Side-chain choices for a minibinder against a Clostridium RNA polymerase sigma subunit

This site on the RNA polymerase subunit sigma from Clostridium poses a mixed chemical problem: nonpolar and aromatic side chains on its helices lie beside amides, acids and a loop. A binder has to cover the greasy surface while leaving polar groups with a partner or with water. All structures and effects described here are computed predictions, untested by experiment.

Target sequence: MLHKIRKQKIGDKEYSFRMVNKTIRKIDEKYGNYGDVILGLMEGKQFYTNTLKLISLSCIEKEWDIEELENTMTAEQYQEITVLAVNIYLDYMGLNEETEEERAEKKEVKKEKN

Starting binder, 73 residues in three helices: SEEEAQLRLSILQFILAAAFKVGFEASYAPDSPAAERFIRTLKAKMEEIRDPNSDPLEVKREVEEALEELYAQ

Folding the sequences together gives this model.
């Protein structure tokens, strides 16, 4: 079952991201061990590098080299992709659940925190 | 303030790492409403920490308290 596609602007263009089973194999092949990438993210070890590895191979339109991705992103976009990485991971694991787009669109509005 | 921005980045990383950890653990356990509620809390805090008007230390404390509650059981 394919999970929803998440949009993220990188540089001046918007790209589409989703983790699928193939993403895991690509990480294994390119970076050696998917489990190490996830473990690093869970422990906060090499968090930036592991985020870039995950994001670079989760883009639908293209496979990014990490250097290309770093050189294209603004500092604000770097923060955004760390959140994106969590969201596409949780989507893939079935824990982020869609919450239906009708309900979820309200999550972009400021949350009342009274 | 450069120091505040660095603090917010470190807190964001803390929140994101916690989300990966709980998400991974929940994938191996039967359905866990507590983990699902916790992940919703973390997602809200990921947004809140990026708001320059938020108090970053309060956000961190709330995440730490939520983690303690989740693992206390």
């Amino acid at each position: 079952m394919l999970h929803k596609i998440r949009k993220q602007k990188i540089g001046d263009k918007e790209y589409s991201f989703r983790m699928v089973n193939k993403t895991i194999r690509k990480i294994d092949e390119k970076y050696g061990n998917y489990g190490d990438v996830i473990l690093g993210l869970m422990e906060g070890k090499q968090f930036y590098t592991n985020t870039l590895k995950l994001i670079s191979l989760s883009c639908i339109e293209k496979e990014w080299d990490i250097e290309e991705l770093e050189n294209t992103m603004t500092a604000e976009q770097y923060q955004e992709i760390t959140v994106l990485a969590v969201n596409i991971y949780l989507d893939y694991m079935g824990l982020n659940e869609e919450t239906e787009e009708e309900r979820a669109e309200k999550k972009e509005v400021k949350k009342e925190k009274n | 303030s450069e120091e505040e921005a660095q603090l917010r980045l470190s807190i964001l990383q803390f929140i994101l790492a916690a989300a990966f950890k709980v998400g991974f653990e929940a994938s191996y356990a039967p359905d866990s409403p507590a983990a699902e509620r916790f992940i919703r809390t973390l997602k809200a805090k990921m947004e809140e920490i990026r708001d320059p008007n938020s108090d970053p230390l309060e956000v961190k404390r709330e995440v730490e308290e939520a983690l303690e509650e989740l693992y206390a059981q």

Each variant edits the baseline, the best binder so far, and is compared with it.

The first variant is L12->V/F20->P, in helix 1. L12 grazes target T82, while F20 nestles among target L41, M42, F47, L54, A85, V86 and Y89. With these edits, the binder is predicted to bind far less avidly. No reliable bound arrangement emerges. Proline removes the aromatic ring and probably distorts the helix, though the valine may contribute.

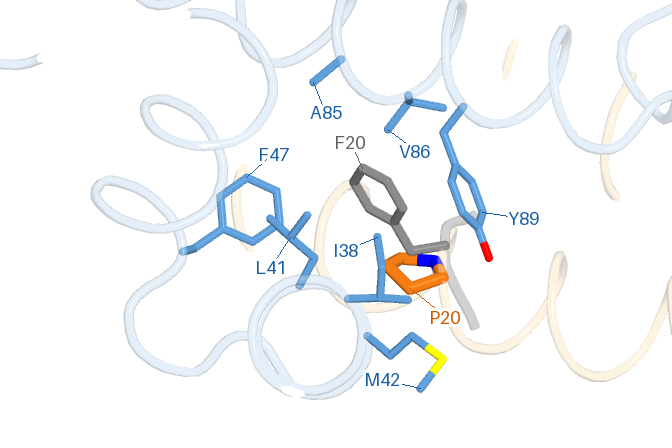
F20->P laid onto the earlier pose near target M42, F47 and Y89, with the old side chain gray, the new one orange and target residues blue. In every panel, a dashed line is a polar contact in that particular model; the text goes by what most predictions agree on, which may be fewer bonds.

E36->K/L70->Y changes residues in helices 2 and 3, neither in steady contact with the target. With this pair, the complex is expected to be more stable. K36 rests against target L95 while Y70 stays out of contact, making the lysine the likelier cause, though it is not tested alone. Both edits enter the baseline.

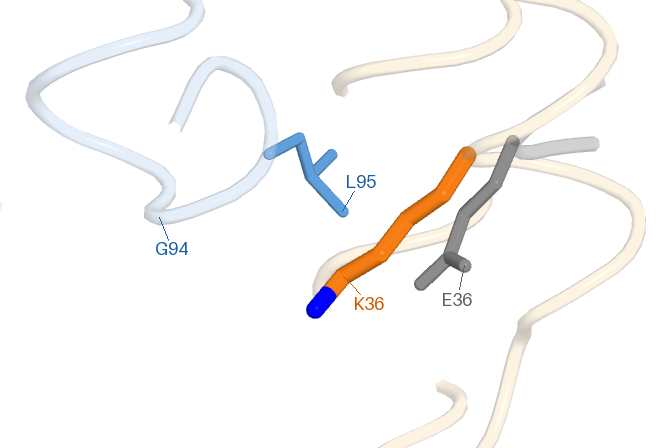
E36->K beside target G94 and L95.

In Q13->A/F20->I, the original helix 1 glutamine hydrogen-bonds to the backbone of target G44 and leans on target F47, while F20 occupies its nonpolar pocket. The computed consequence for complex formation is a large loss. The binder cannot be placed with confidence. Losing the hydrogen bond and losing the ring could both matter.

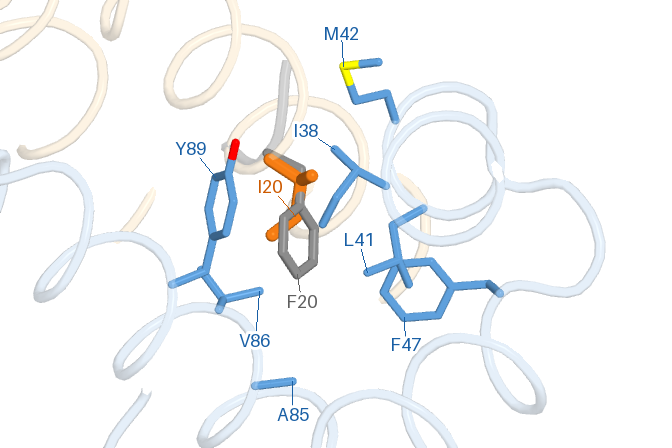
F20->I among target L41, M42, F47 and Y89.

F24->I replaces a helix 1 ring lying against target M42. For this binder, the edit greatly hinders predicted binding. No dependable complex results, suggesting that a short, branched side chain cannot replace a broad aromatic face against methionine.

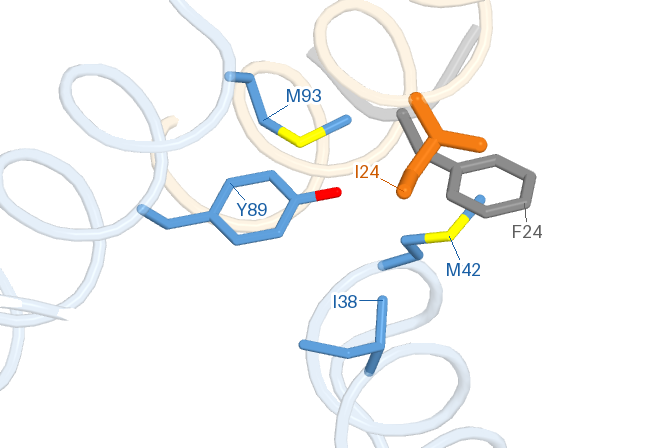
F24->I with target I38, M42, Y89 and M93.

F20->R changes only the ring lodged between target M42, F47, Y89 and their neighbours. It is expected to weaken the complex severely. The binder's placement becomes uncertain, plausibly because burying a charge in a nonpolar pocket is costly.

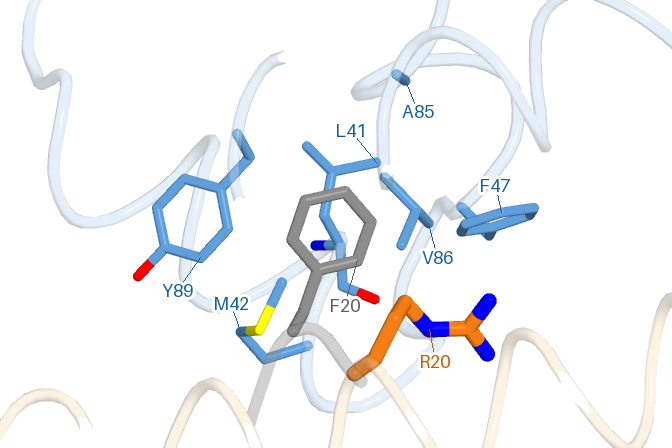
F20->R among target M42, F47, V86 and Y89.

L9->V shortens a helix 1 residue resting on target Q79. With it, the modelled binder may well bind much as before. V9 only brushes target Y48 and Q79, so the leucine contact seems to contribute little. The baseline keeps L9.

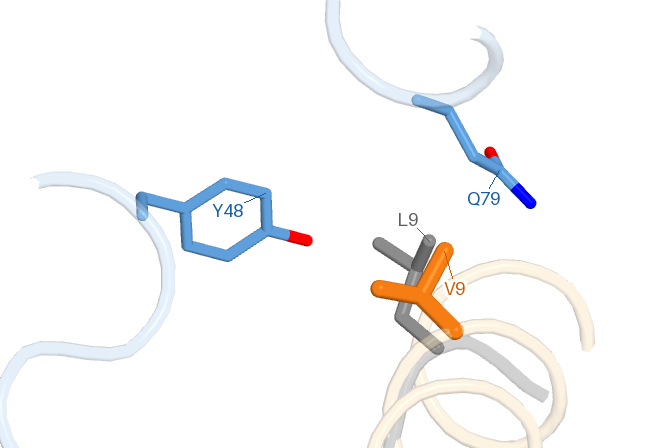
L9->V near target Y48 and Q79.

R50->M removes a helix 2 charge that skims target E80 and V83. Assuming the binder acquires it, the complex is predicted to be about as stable as before. M50 lightly touches target Q79, apparently trading one marginal contact for another, and R50 stays.

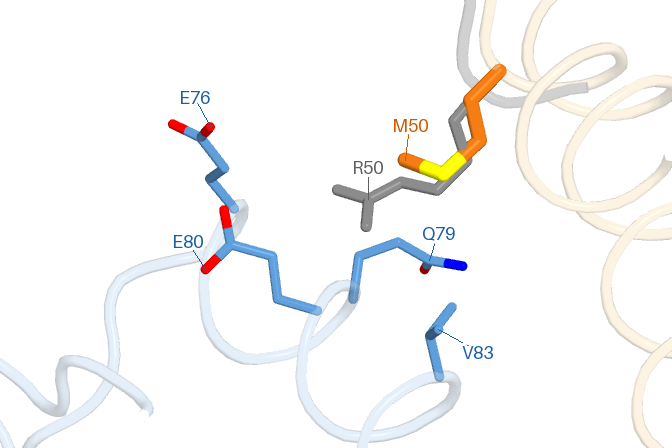
R50->M near target E76, Q79, E80 and V83.

G23->R adds a side chain where helix 1 passes close to target Y89, L90, M93 and L95. The predicted result is a large loss of binding. No convincing docked structure remains, probably because there is too little room for arginine.

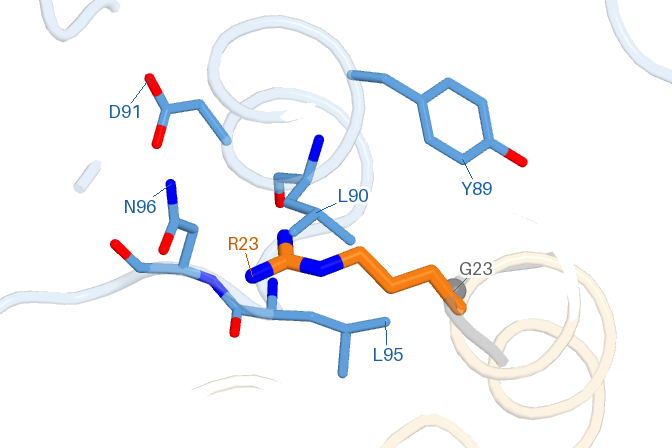
G23->R laid onto the earlier pose, with target Y89, L90, D91 and L95.

A19->M/F20->E alters a helix 1 alanine grazing target V86 and L90, along with the adjacent pocket ring. Together the edits greatly hinder modelled binding. M19 presses on target V86 and L90, and binder M46 gains target V83. E20 retains target L41, M42 and Y89 but loses F47, A85 and V86. The added packing probably cannot pay for burying a carboxylate.

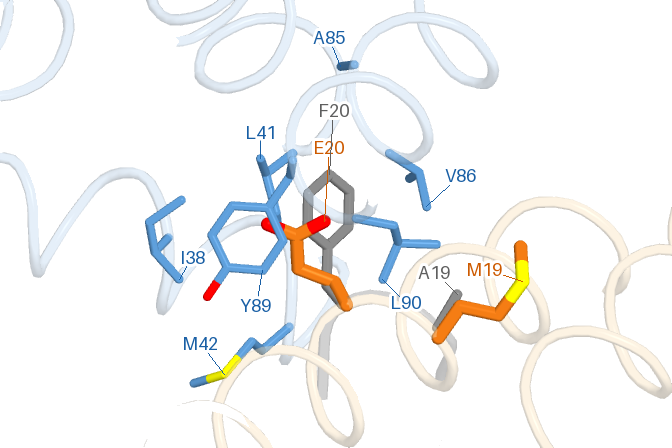
A19->M/F20->E with target L41, M42, V86, Y89 and L90.

F20->E/K36->I changes the pocket ring and the lysine lying on target L95. The pair is expected to weaken the complex greatly. No trustworthy pose is found. The glutamate is the likelier culprit, given the other replacements of F20, but the isoleucine's share is unknown.

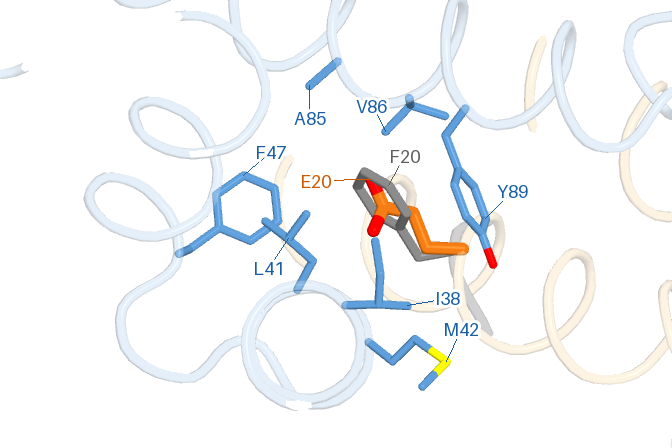
F20->E among target L41, M42, F47 and Y89.

K43->Q replaces a helix 2 lysine that hydrogen-bonds to target N96 and sits near target R6. With this edit, the binder is predicted to bind more avidly. Q43 keeps the hydrogen bond, binder K36 reaches target T99, and binder R40 bonds to the backbone of target L95 and E97. Relieving repulsion between positive charges may let helix 2 settle against the loop. Q43 joins the baseline.

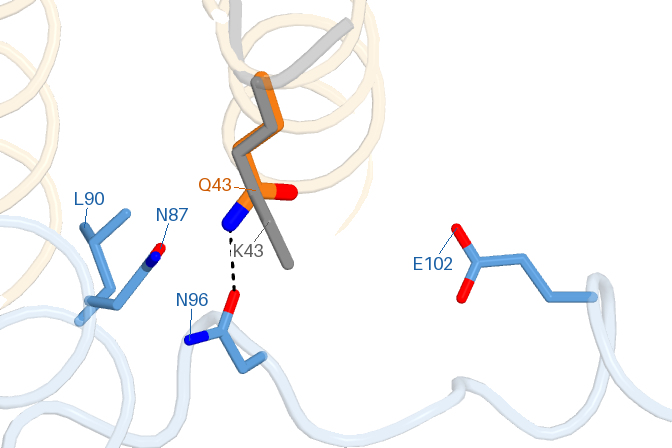
K43->Q with target N87, L90, N96 and E102.

L12->V/L16->F edits helix 1, where L12 skims target T82 and V83, and L16 sits against both of these and target F47 and V86. With these changes, the computed complex is far less stable. V12 grazes target T82, binder L9 gains target Y48, and F16 extends to target L41 and A85. However, binder F20 loses target F47 and A85, and K36 loses target T99. The new ring seems to crowd F20, although the valine may share the blame.

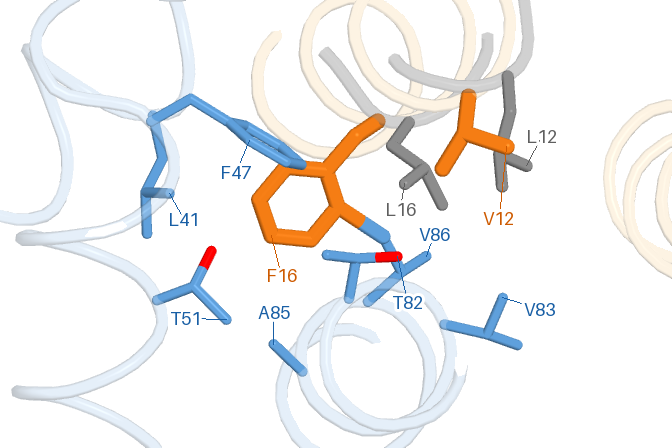
L12->V/L16->F with target L41, F47, T82 and A85.

E64->R reverses a helix 3 charge that has no lasting target contact. The predicted effect on complex formation is negligible. R64 also lies away from the interface, which probably explains why, and it is not kept.

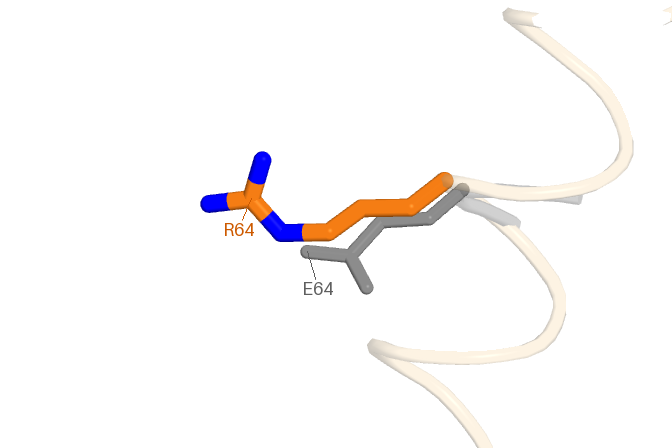
E64->R, with no target residue close enough to draw.

R50->K swaps the arginine skimming target E80 and V83 for another cation. For this binder, the edit is computed to be roughly neutral. K50 just reaches target V83, consistent with a peripheral role, and the baseline stands.

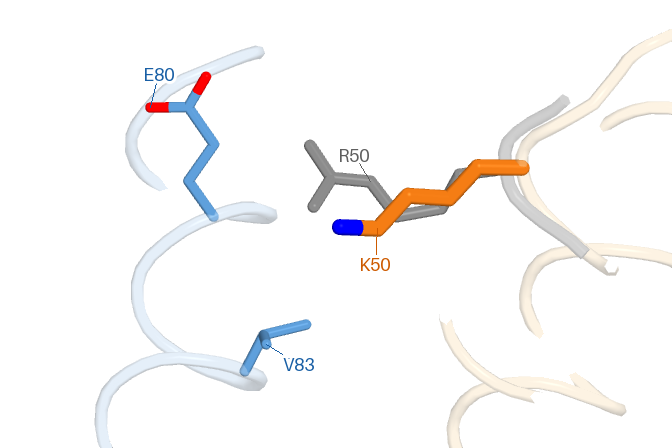
R50->K near target E80 and V83.

L16->H/R37->G changes the leucine against target F47, T82, V83 and V86, and a helix 2 arginine brushing target E101. The pair is expected to weaken the complex sharply. H16 keeps most of that packing and bonds to the backbone of target T82, while G37 has no steady partner. Despite some new helix 1 contacts, binder F20 loses target F47, K36 loses target T99, and R40 loses its bond to target L95. A buried polar ring, a helix loosened by glycine, or both could be responsible.

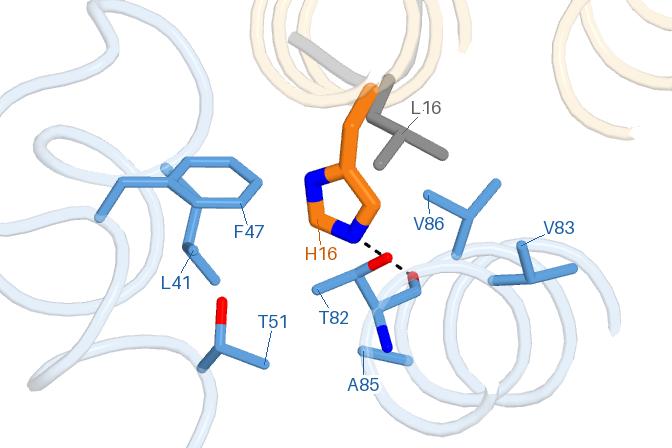
L16->H with target F47, T82, V83 and V86.

Q13->E/L16->A changes the glutamine bonded to target G44 and that same leucine, both touching target F47. With these edits, the binder is predicted to bind far more avidly. Both new residues still touch F47, and E13 hydrogen-bonds to target Y78. Binder L9 now meets Y78 too, and L12 settles on target Q79 and T82. A smaller residue at 16 may let the helix seat closer while the carboxylate secures the tyrosine, but their contributions cannot be separated. Both enter the baseline.

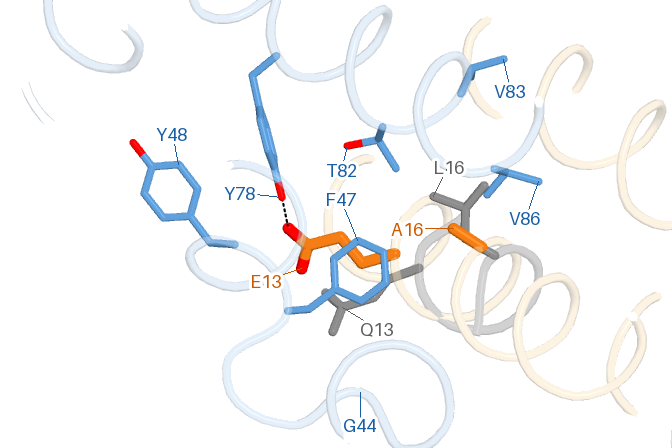
Q13->E/L16->A with target G44, F47, Y78 and T82.

L12->I/A17->L edits helix 1, where L12 lies on target Q79 and T82, and A17 on target F47. Given these edits, the complex is expected to be far less stable. I12 keeps the same partners, whereas L17 leaves F47 for target M42, E43 and G44. Bulk at 17 may disturb the fit, though the contacts alone do not establish the cause.

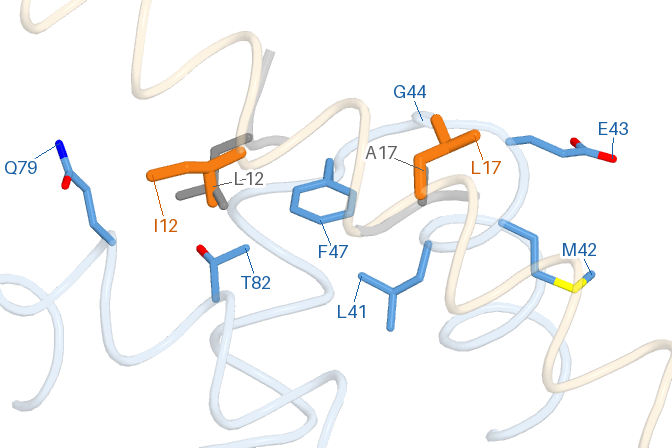
L12->I/A17->L with target M42, E43, G44, F47, Q79 and T82.

R40->H replaces a helix 2 arginine that bonds to the backbone of target L95 and E97, rests on target N96 and forms a salt bridge with target E102. Computed complex formation shows little difference. H40 holds none of these contacts, so they do not explain the result. R40 stays.

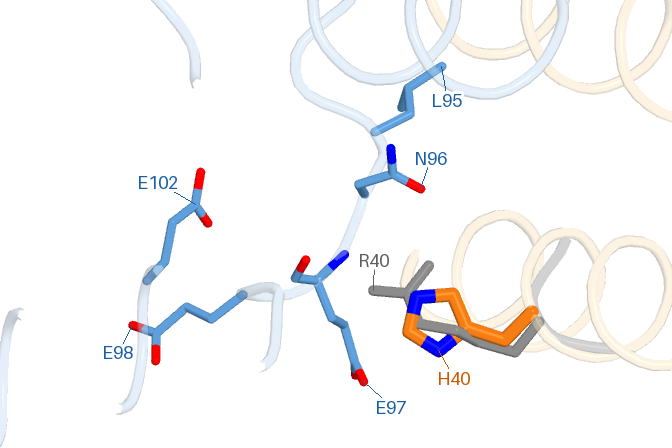
R40->H near target L95, N96, E97 and E102.

A17->S/R50->M changes the alanine on target F47 and an arginine that now forms salt bridges with target E76 and E80 and leans on Q79. The pair is predicted to be about neutral for binding. S17 hydrogen-bonds to the backbone of target L41, and M50 lies against target Q79 and E80. Serine is probably small enough to fit, and exposed salt bridges often contribute little. Neither edit is kept.

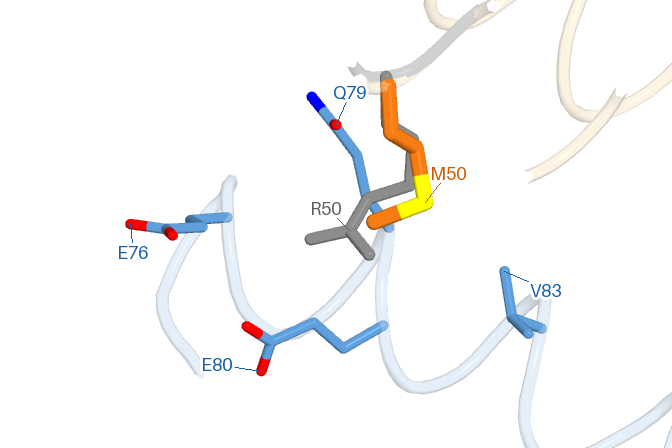
R50->M beside target E76, Q79, E80 and V83.

The best design carries Q13->E/L16->A/E36->K/K43->Q/L70->Y. It ranks far above the start, with a confidently predicted interface.

Final sequence: SEEEAQLRLSILEFIAAAAFKVGFEASYAPDSPAAKRFIRTLQAKMEEIRDPNSDPLEVKREVEEALEEYYAQ

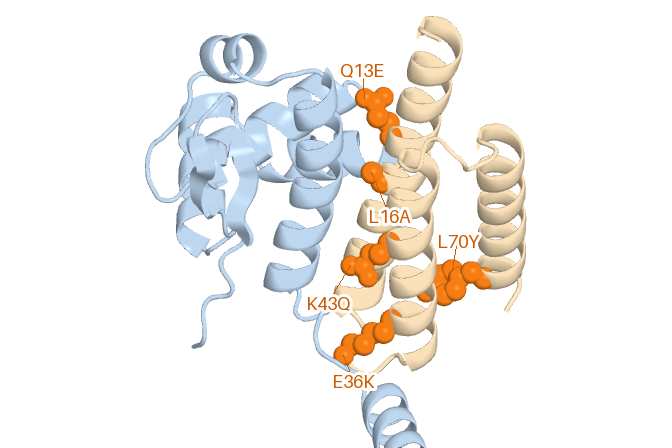
The final complex, with the target pale blue, the binder pale orange and side chains that differ from the start as orange spheres.

The predictions favor an aromatic anchor on binder helix 1: F20 in the pocket around target L41, M42, F47, V86 and Y89, and F24 against target M42. Nearby they favor small residues, with glycine at 23, alanine or serine at 17, and alanine at 16 paired with a glutamate at 13 that reaches target Y78. On helix 2 they favor a neutral hydrogen-bonding amide at 43 and, less certainly, lysine at 36 along target L95. Binder positions 9, 40, 50 and 64 tolerate the replacements tried. The predictions argue against losing either ring, placing charge in the pocket, or adding bulk at 23, and probably also against bulk at 16 and 17, where the evidence comes only from paired edits.